# Binding the helical face of an ANTAR domain

The target, an ANTAR domain-containing protein from Mycobacteriaceae, presents a site where aromatic and aliphatic side chains lie among charges and exposed backbone. A binder must cover the greasy parts without stranding the polar groups it shields from water. Here the binder is a 75-residue miniprotein, and all structures and binding effects are computed, not measured.

Target sequence: MVLSLLTGSDGPVSSSLSARSLDIAKGVLIVLRGCDAAAAFDELVAASRRHRLPIFTLADALVAVAAGGTRRAAHLSAQVARAVEQEWGPLLAPRGATDTGDGLAE

Starting binder: SSLREFMIKMLKNILEFDDFDEEVAKEIRKFMKEELPNVTKEKALKEADKLEKMSKSDFFKADYKDARIYIKSMN

Predicted complex (target, then binder):
Amino acid sequence: MVLSLLTGSDGPVSSSLSARSLDIAKGVLIVLRGCDAAAAFDELVAASRRHRLPIFTLADALVAVAAGGTRRAAHLSAQVARAVEQEWGPLLAPRGATDTGDGLAE
Amino acid sequence: SSLREFMIKMLKNILEFDDFDEEVAKEIRKFMKEELPNVTKEKALKEADKLEKMSKSDFFKADYKDARIYIKSMN
Repeated sequence: MVLSLLTGSDGPVSSSLSARSLDIAKGVLIVLRGCDAAAAFDELVAASRRHRLPIFTLADALVAVAAGGTRRAAHLSAQVARAVEQEWGPLLAPRGATDTGDGLAE
Repeated sequence: SSLREFMIKMLKNILEFDDFDEEVAKEIRKFMKEELPNVTKEKALKEADKLEKMSKSDFFKADYKDARIYIKSMN
């Protein structure tokens, strides 16, 4: 019995953080895009293909960024963080540079 | 079922990578043909573990580990 931990190549990436990360990520997309769960999952799949990143890695990262915390996203590699920004940055950004809360959405 | 739908989407996505590990792809196609129609949680967990051990990509090994955790949490 040793450090079965991820001191190696597994890394501290999201893979073991939450059994629910995928479902939460779908929920984030459902709310932000007004789509259904199947479409949300398909979007995560498409992002996985574009960036060649694991689906669960992207799901955890999306949840971390959507929760609004630099602290929550601090464990993300630069590659993963950039992927989330490229895919969902505009969607997650405050609309606040312009109109606020009016539903005058993009 | 939600388990079967998840497995279909995940495994098909992996197969769509052009340069994916041929041994893993062969196993996925076999599982989809032989086991997926009547997939159980136990079979899905065993497949995720098998794929993790077969994979030559640390990248996908992490994905298979997470898939196993996700499947385990499903009712």

At the start, the binder's first helix lies along the target's Phe41, Val45 and Arg49. Its fourth helix reaches the target's Ala19, Asp23 and the stretch from Pro54 to Phe56. Each mutant is made from the running best and compared with it.

## The end of the fourth helix

The first mutant changes isoleucine 69 to proline and tyrosine 70 to phenylalanine, and it is a far poorer predicted binder. Ile69 had touched the target's Ala19, while Tyr70 covered its Leu22 and Phe56 and hydrogen-bonded to Asp23. The mutant cannot be placed reliably, so explanations are tentative: proline may disrupt the helix, and phenylalanine lacks the bonding hydroxyl.

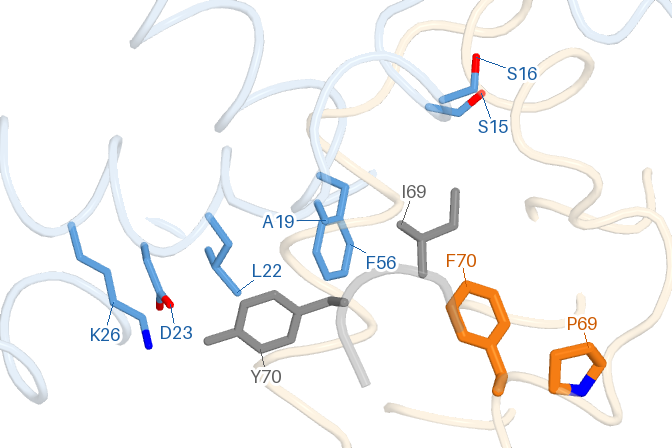
Isoleucine 69 to proline and tyrosine 70 to phenylalanine, laid onto the earlier pose near target Ala19, Asp23 and Phe56, with old side chains gray, new ones orange and target residues blue. Here and below, any dashes link polar atoms that lie close in one sampled model; the description keeps to bonds found in a majority of the models.

## The first helix beside Ser48 and Arg49

With asparagine 13 to tyrosine and glutamate 16 to serine, the modelled interaction gets stronger. Asn13 reached only the target's Val45. Tyr13 also lies against Ser48 and Ile55, hydrogen-bonding to Ser48 and the Ile55 backbone. Ser16 still touches the target's Arg49 but gives up glutamate's salt bridge. A ring with a polar tip plausibly suits this mixed surface, though the mutations are not tested separately. Both enter the running best.

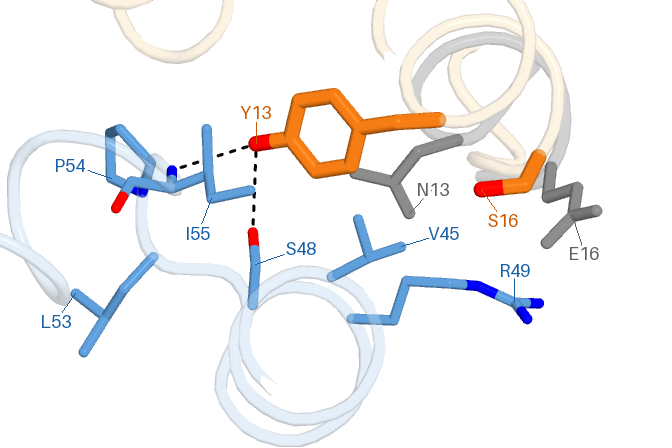
Asparagine 13 to tyrosine and glutamate 16 to serine, with target Val45, Ser48, Arg49 and Ile55.

Phenylalanine 17 to leucine, paired with serine 73 to asparagine, gives a poorer predicted binder. Phe17 spanned the target's Ser48, Arg49 and Arg52, whereas leucine keeps only Arg49. Position 73 loses a glancing contact with the target's Ala19. A flat ring probably covers the long arginine side chains better than leucine can.

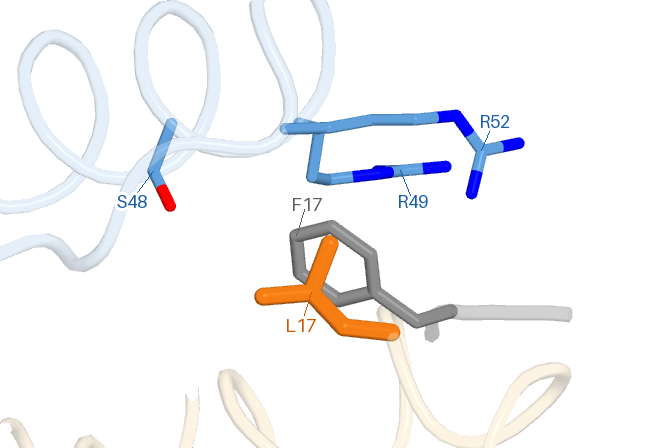
Phenylalanine 17 to leucine, with target Ser48, Arg49 and Arg52.

## Around the Ile55 backbone

The modelled interaction weakens with phenylalanine 17 to serine and aspartate 63 to methionine. Ser17 has no lasting contact with the target. Met63 rests on the target's Pro54 and Phe56 but cannot reproduce aspartate's hydrogen bond to the Ile55 backbone, and the binder's Tyr13 also loses hold of Ile55. Either mutation could be responsible.

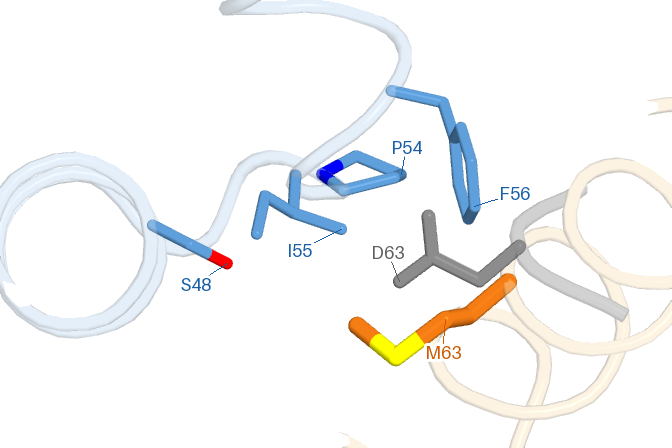
Aspartate 63 to methionine, with target Pro54, Ile55 and Phe56.

Aspartate 18 to glutamate and aspartate 63 to tyrosine make a much poorer predicted binder. Position 18 merely shifts from grazing the target's Arg52 to grazing Arg49. Tyr63 contacts the target's Ile55 and Phe56, but neither it nor Tyr13 bonds to the Ile55 backbone, and the binder's Met10 loses both those neighbours. The bulky ring may crowd this region.

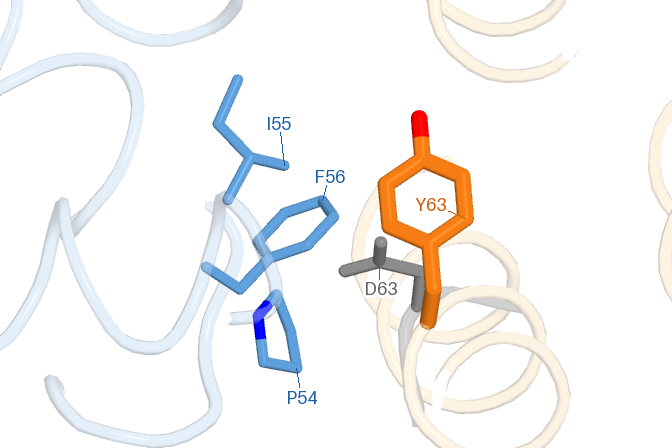
Aspartate 63 to tyrosine, with target Pro54, Ile55 and Phe56.

Combining tyrosine 13 to alanine with alanine 67 to tryptophan weakens the modelled interaction greatly. Ala13 touches only the target's Arg49, surrendering tyrosine's packing and hydrogen bonds. Trp67 presses on the target's Phe56, which alanine only brushed, while the binder's Met10 loses that contact. The added bulk apparently cannot repay what is removed.

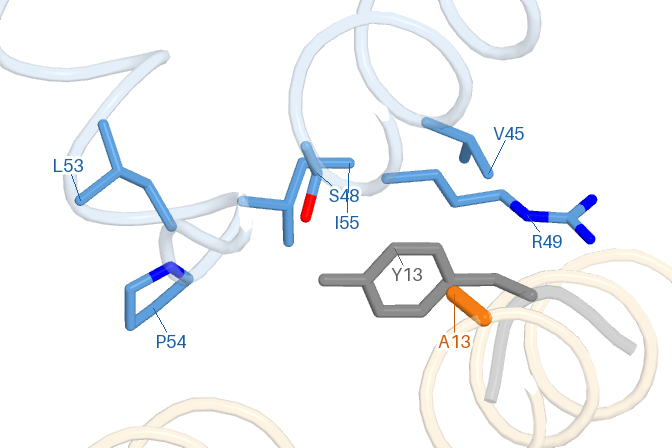
Tyrosine 13 to alanine, with target Val45, Ser48, Arg49 and Ile55.

## The rim near Phe56

Glutamate 22 to lysine and aspartate 66 to glutamine yield a better predicted binder. Position 22 makes no regular target contact in either form. Gln66 keeps aspartate's contact with the target's Phe56 and extends to Ser18, and the binder's Asp63 now touches Phe56 too. A longer, neutral side chain may sit more comfortably beside that ring, although Lys22 could act indirectly. This becomes the running best, even though the binder's Lys9 loses its salt bridge to the target's Asp42 and Tyr70 leaves Phe56.

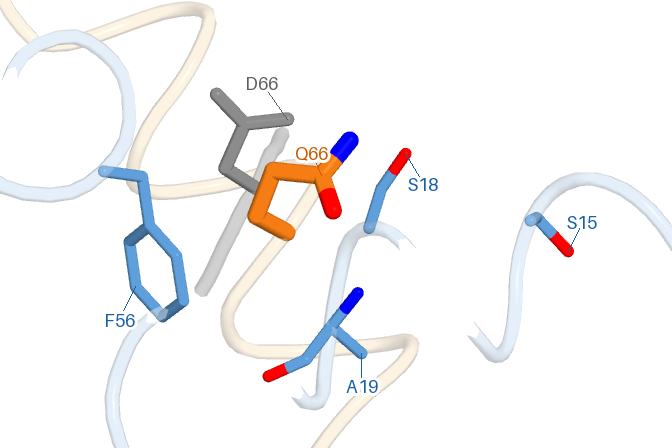
Aspartate 66 to glutamine, with target Ser18, Ala19 and Phe56.

## From Ile55 to Phe41

When tyrosine 13 to leucine accompanies aspartate 63 to methionine, the modelled interaction is weaker. The binder shifts position. Leu13 lies against the target's Val45, Ser48, Arg49 and Ile55, while Met63 retains only Pro54. The old side chains' hydrogen bonds, to the target's Ser48 and the backbone of Ile55 and Phe56, are gone. Nonpolar contact alone seems insufficient here.

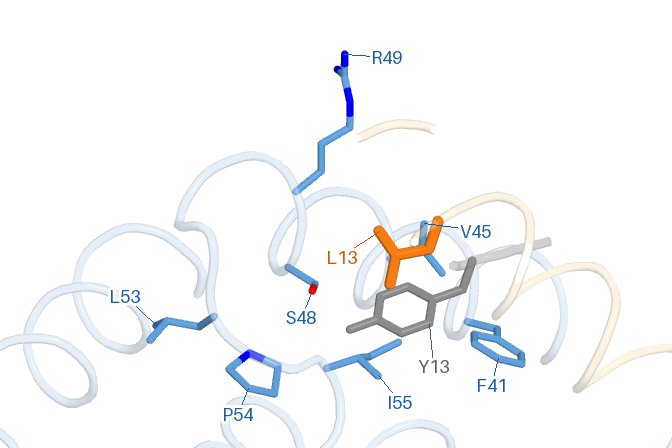
Tyrosine 13 to leucine, with target Val45, Ser48, Arg49 and Ile55.

The mutant with lysine 9 to methionine and tyrosine 13 to serine is a far poorer predicted binder. Methionine preserves lysine's contact with the target's Phe41. Ser13 still touches the target's Val45 and bonds to Ser48 but falls short of Ile55, whose backbone also loses its bond to the binder's Asp63. This suggests that a hydroxyl needs tyrosine's reach.

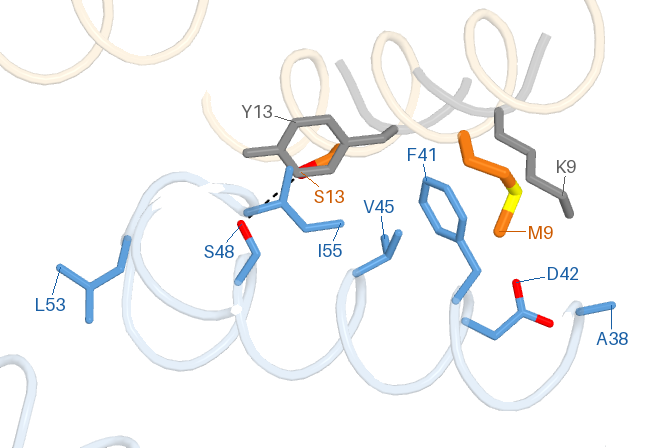
Lysine 9 to methionine and tyrosine 13 to serine, with target Phe41, Val45, Ser48 and Ile55.

Lysine 9 to tyrosine with phenylalanine 17 to aspartate leaves the modelled interaction much weaker. Tyr9, like lysine, rests on the target's Phe41. Asp17 touches the target's Arg49 without forming a salt bridge and loses Ser48, while the backbone of the binder's Ser16 no longer bonds to Arg49. Opposite charge appears to be no substitute for the ring.

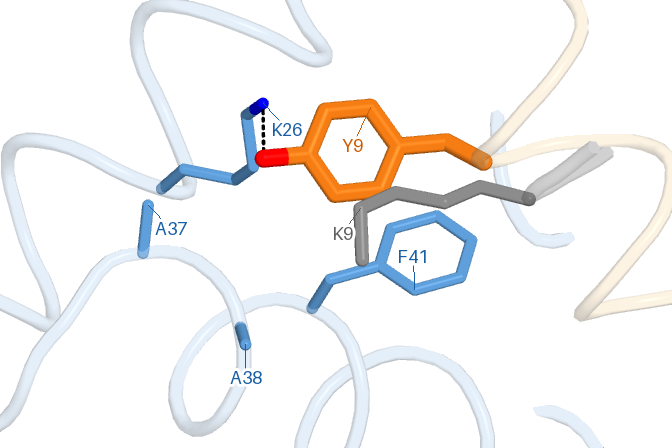
Lysine 9 to tyrosine, with target Lys26, Ala38 and Phe41.

## Along the fourth helix

Aspartate 63 to asparagine and tyrosine 70 to arginine produce a poorer predicted binder. Arg70 forms a salt bridge with the target's Asp23, replacing tyrosine's hydrogen bond and its contact with Ala19. Asn63 keeps the target's Pro54 but loses the backbone bonds to Ile55 and Phe56. Backbone NH groups need acceptors, and an amide is probably a poorer partner than a carboxylate.

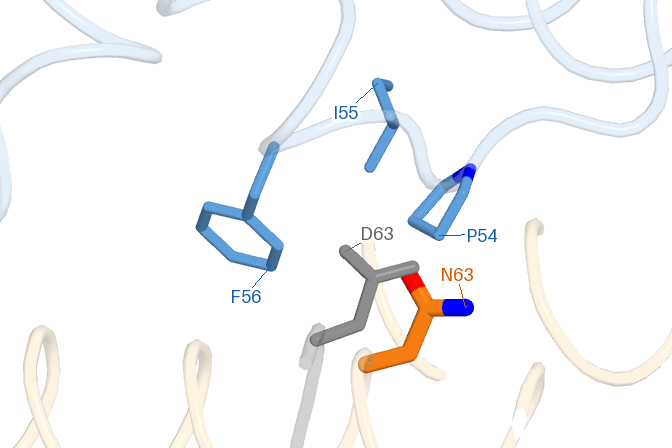
Aspartate 63 to asparagine, with target Pro54, Ile55 and Phe56.

After alanine 62 to leucine and alanine 67 to leucine, the modelled interaction is far weaker. The alanines only skimmed the target's Thr57 and Phe56, respectively. Larger side chains might obstruct the helix's approach, but no dependable binding arrangement emerges, so the contacts cannot explain the result.

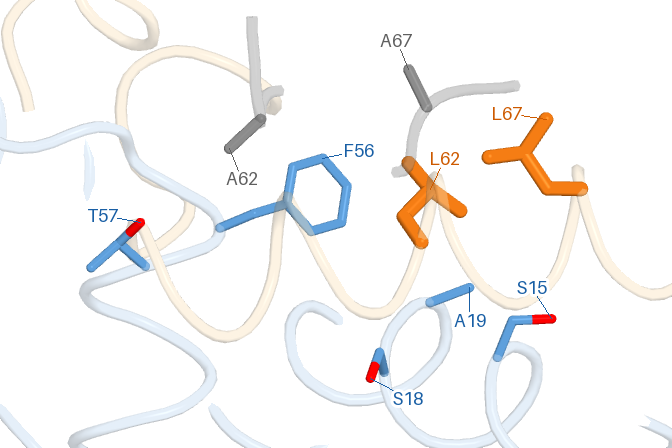
Alanine 62 to leucine and alanine 67 to leucine, laid onto the earlier pose near target Phe56 and Thr57.

## The charged borders

Lysine 9 to arginine together with tyrosine 13 to glutamate makes a much poorer predicted binder. Arg9 keeps the target's Phe41, adds Ala38 and forms a salt bridge with Asp42. Glu13 bonds to the target's Ser48 and touches Ile55, but loses Phe41, Val45 and the Ile55 backbone bond. Placing a charge where the ring sat plausibly outweighs the new bridge.

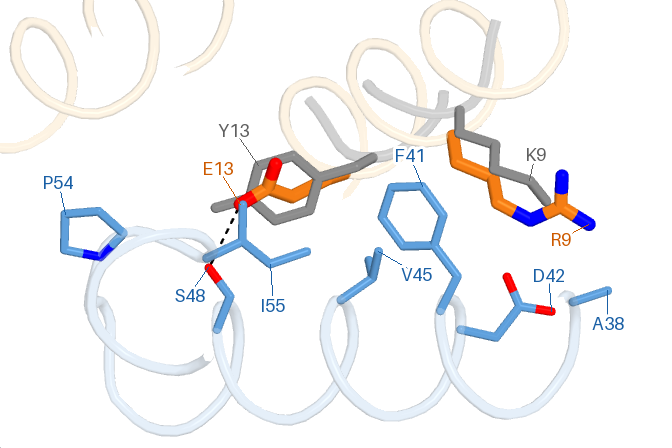
Lysine 9 to arginine and tyrosine 13 to glutamate, with target Phe41, Asp42, Ser48 and Ile55.

With lysine 9 to glutamate and tyrosine 70 to arginine, the modelled interaction strengthens. Glu9 stays against the target's Phe41 and gains a salt bridge to Lys26. Arg70 again trades tyrosine's contacts for a salt bridge with the target's Asp23, despite the like charge of Arg20 nearby. Charge matching probably helps, though neither mutation can take sole credit. Both join the running best.

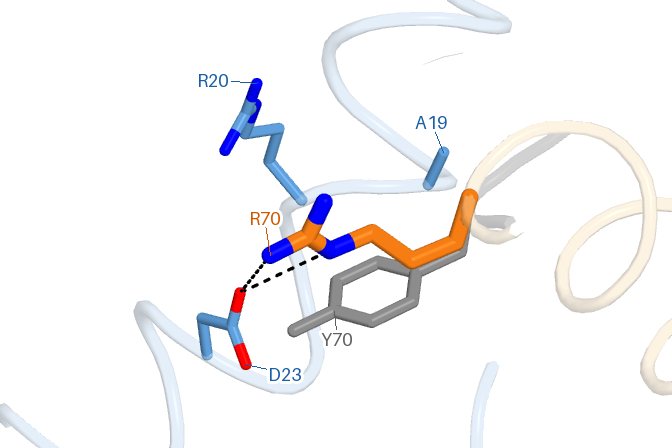
Tyrosine 70 to arginine, with target Ala19, Arg20 and Asp23.

## The Pro54 to Phe56 segment

Lysine 12 to arginine and aspartate 63 to asparagine give a far poorer predicted binder. Lys12 had a salt bridge to the target's Asp42, which arginine does not maintain. Asn63 only brushes the target's Pro54, Ile55 and Phe56, without aspartate's backbone bonds. Both losses may contribute.

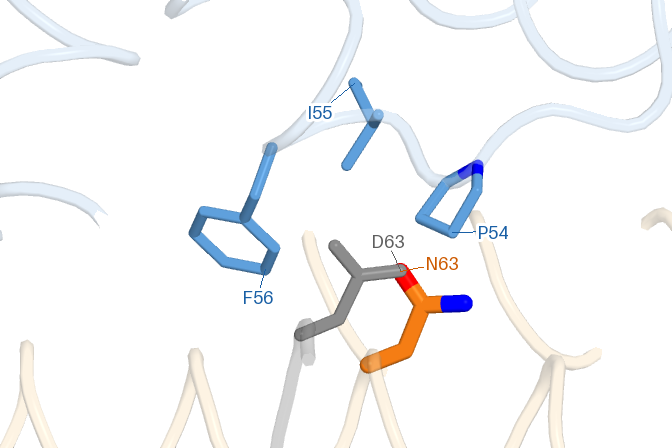
Aspartate 63 to asparagine, with target Pro54, Ile55 and Phe56.

For glutamate 23 to aspartate with aspartate 63 to asparagine, the modelled interaction is much weaker. The binder's position 23 has no persistent target contact before or after. Asn63 again touches the target's Pro54 and forfeits the backbone bonds, and the binder's Phe17 loses the target's Ser48. Losing the carboxylate at 63 is the likelier cause, although an indirect effect of position 23 remains possible.

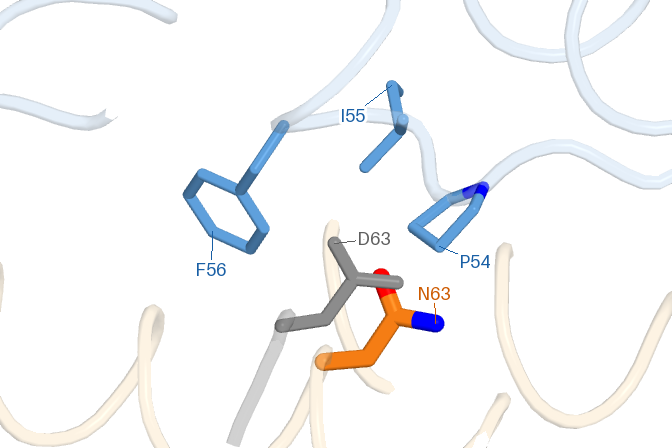
Aspartate 63 to asparagine beside target Pro54, Ile55 and Phe56.

## What the target wants

The best design overall carries Glu9, Tyr13, Ser16, Lys22, Gln66 and Arg70. It is a far better predicted binder than the start, and its interface is modelled with confidence.

Final binder: SSLREFMIEMLKYILSFDDFDKEVAKEIRKFMKEELPNVTKEKALKEADKLEKMSKSDFFKADYKQARIRIKSMN

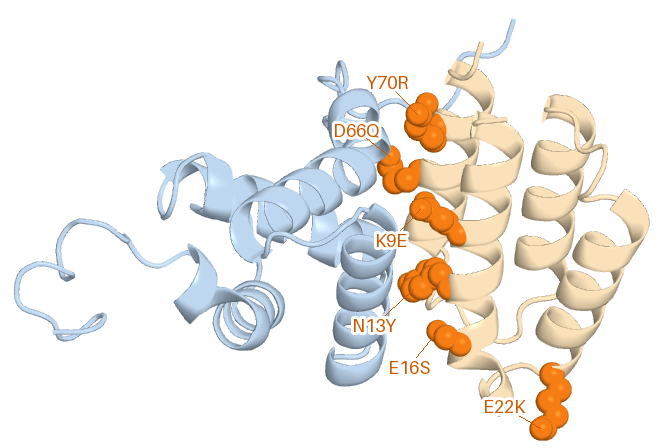
The final complex, with the target pale blue, the binder pale orange and side chains that differ from the start as orange spheres.

The predictions favor a binder that satisfies the target's backbone at Ile55 and Phe56 while covering the surrounding nonpolar surface. Binder position 63 calls for a short carboxylate, and position 13 for a long aromatic side chain whose hydroxyl reaches the target's Ser48 and Ile55. Position 17 suits a ring against the target's Ser48 and Arg49. The binder's Phe6, Met10 and Phe59, never varied, add hydrophobic cover from Pro54 to Phe56.

At the edges, the predictions favor neutral glutamine at binder position 66 and complementary charges: Glu9 facing the target's Lys26, Lys12 facing Asp42, and Arg70 facing Asp23. They argue against replacing the binder's Asp63, even with asparagine, or removing the rings at 13 and 17. More tentatively, they discourage bulk at 62 and 67 and proline at 69. Because every mutant carries a pair of mutations, the preferences that recur with different partners are the best supported.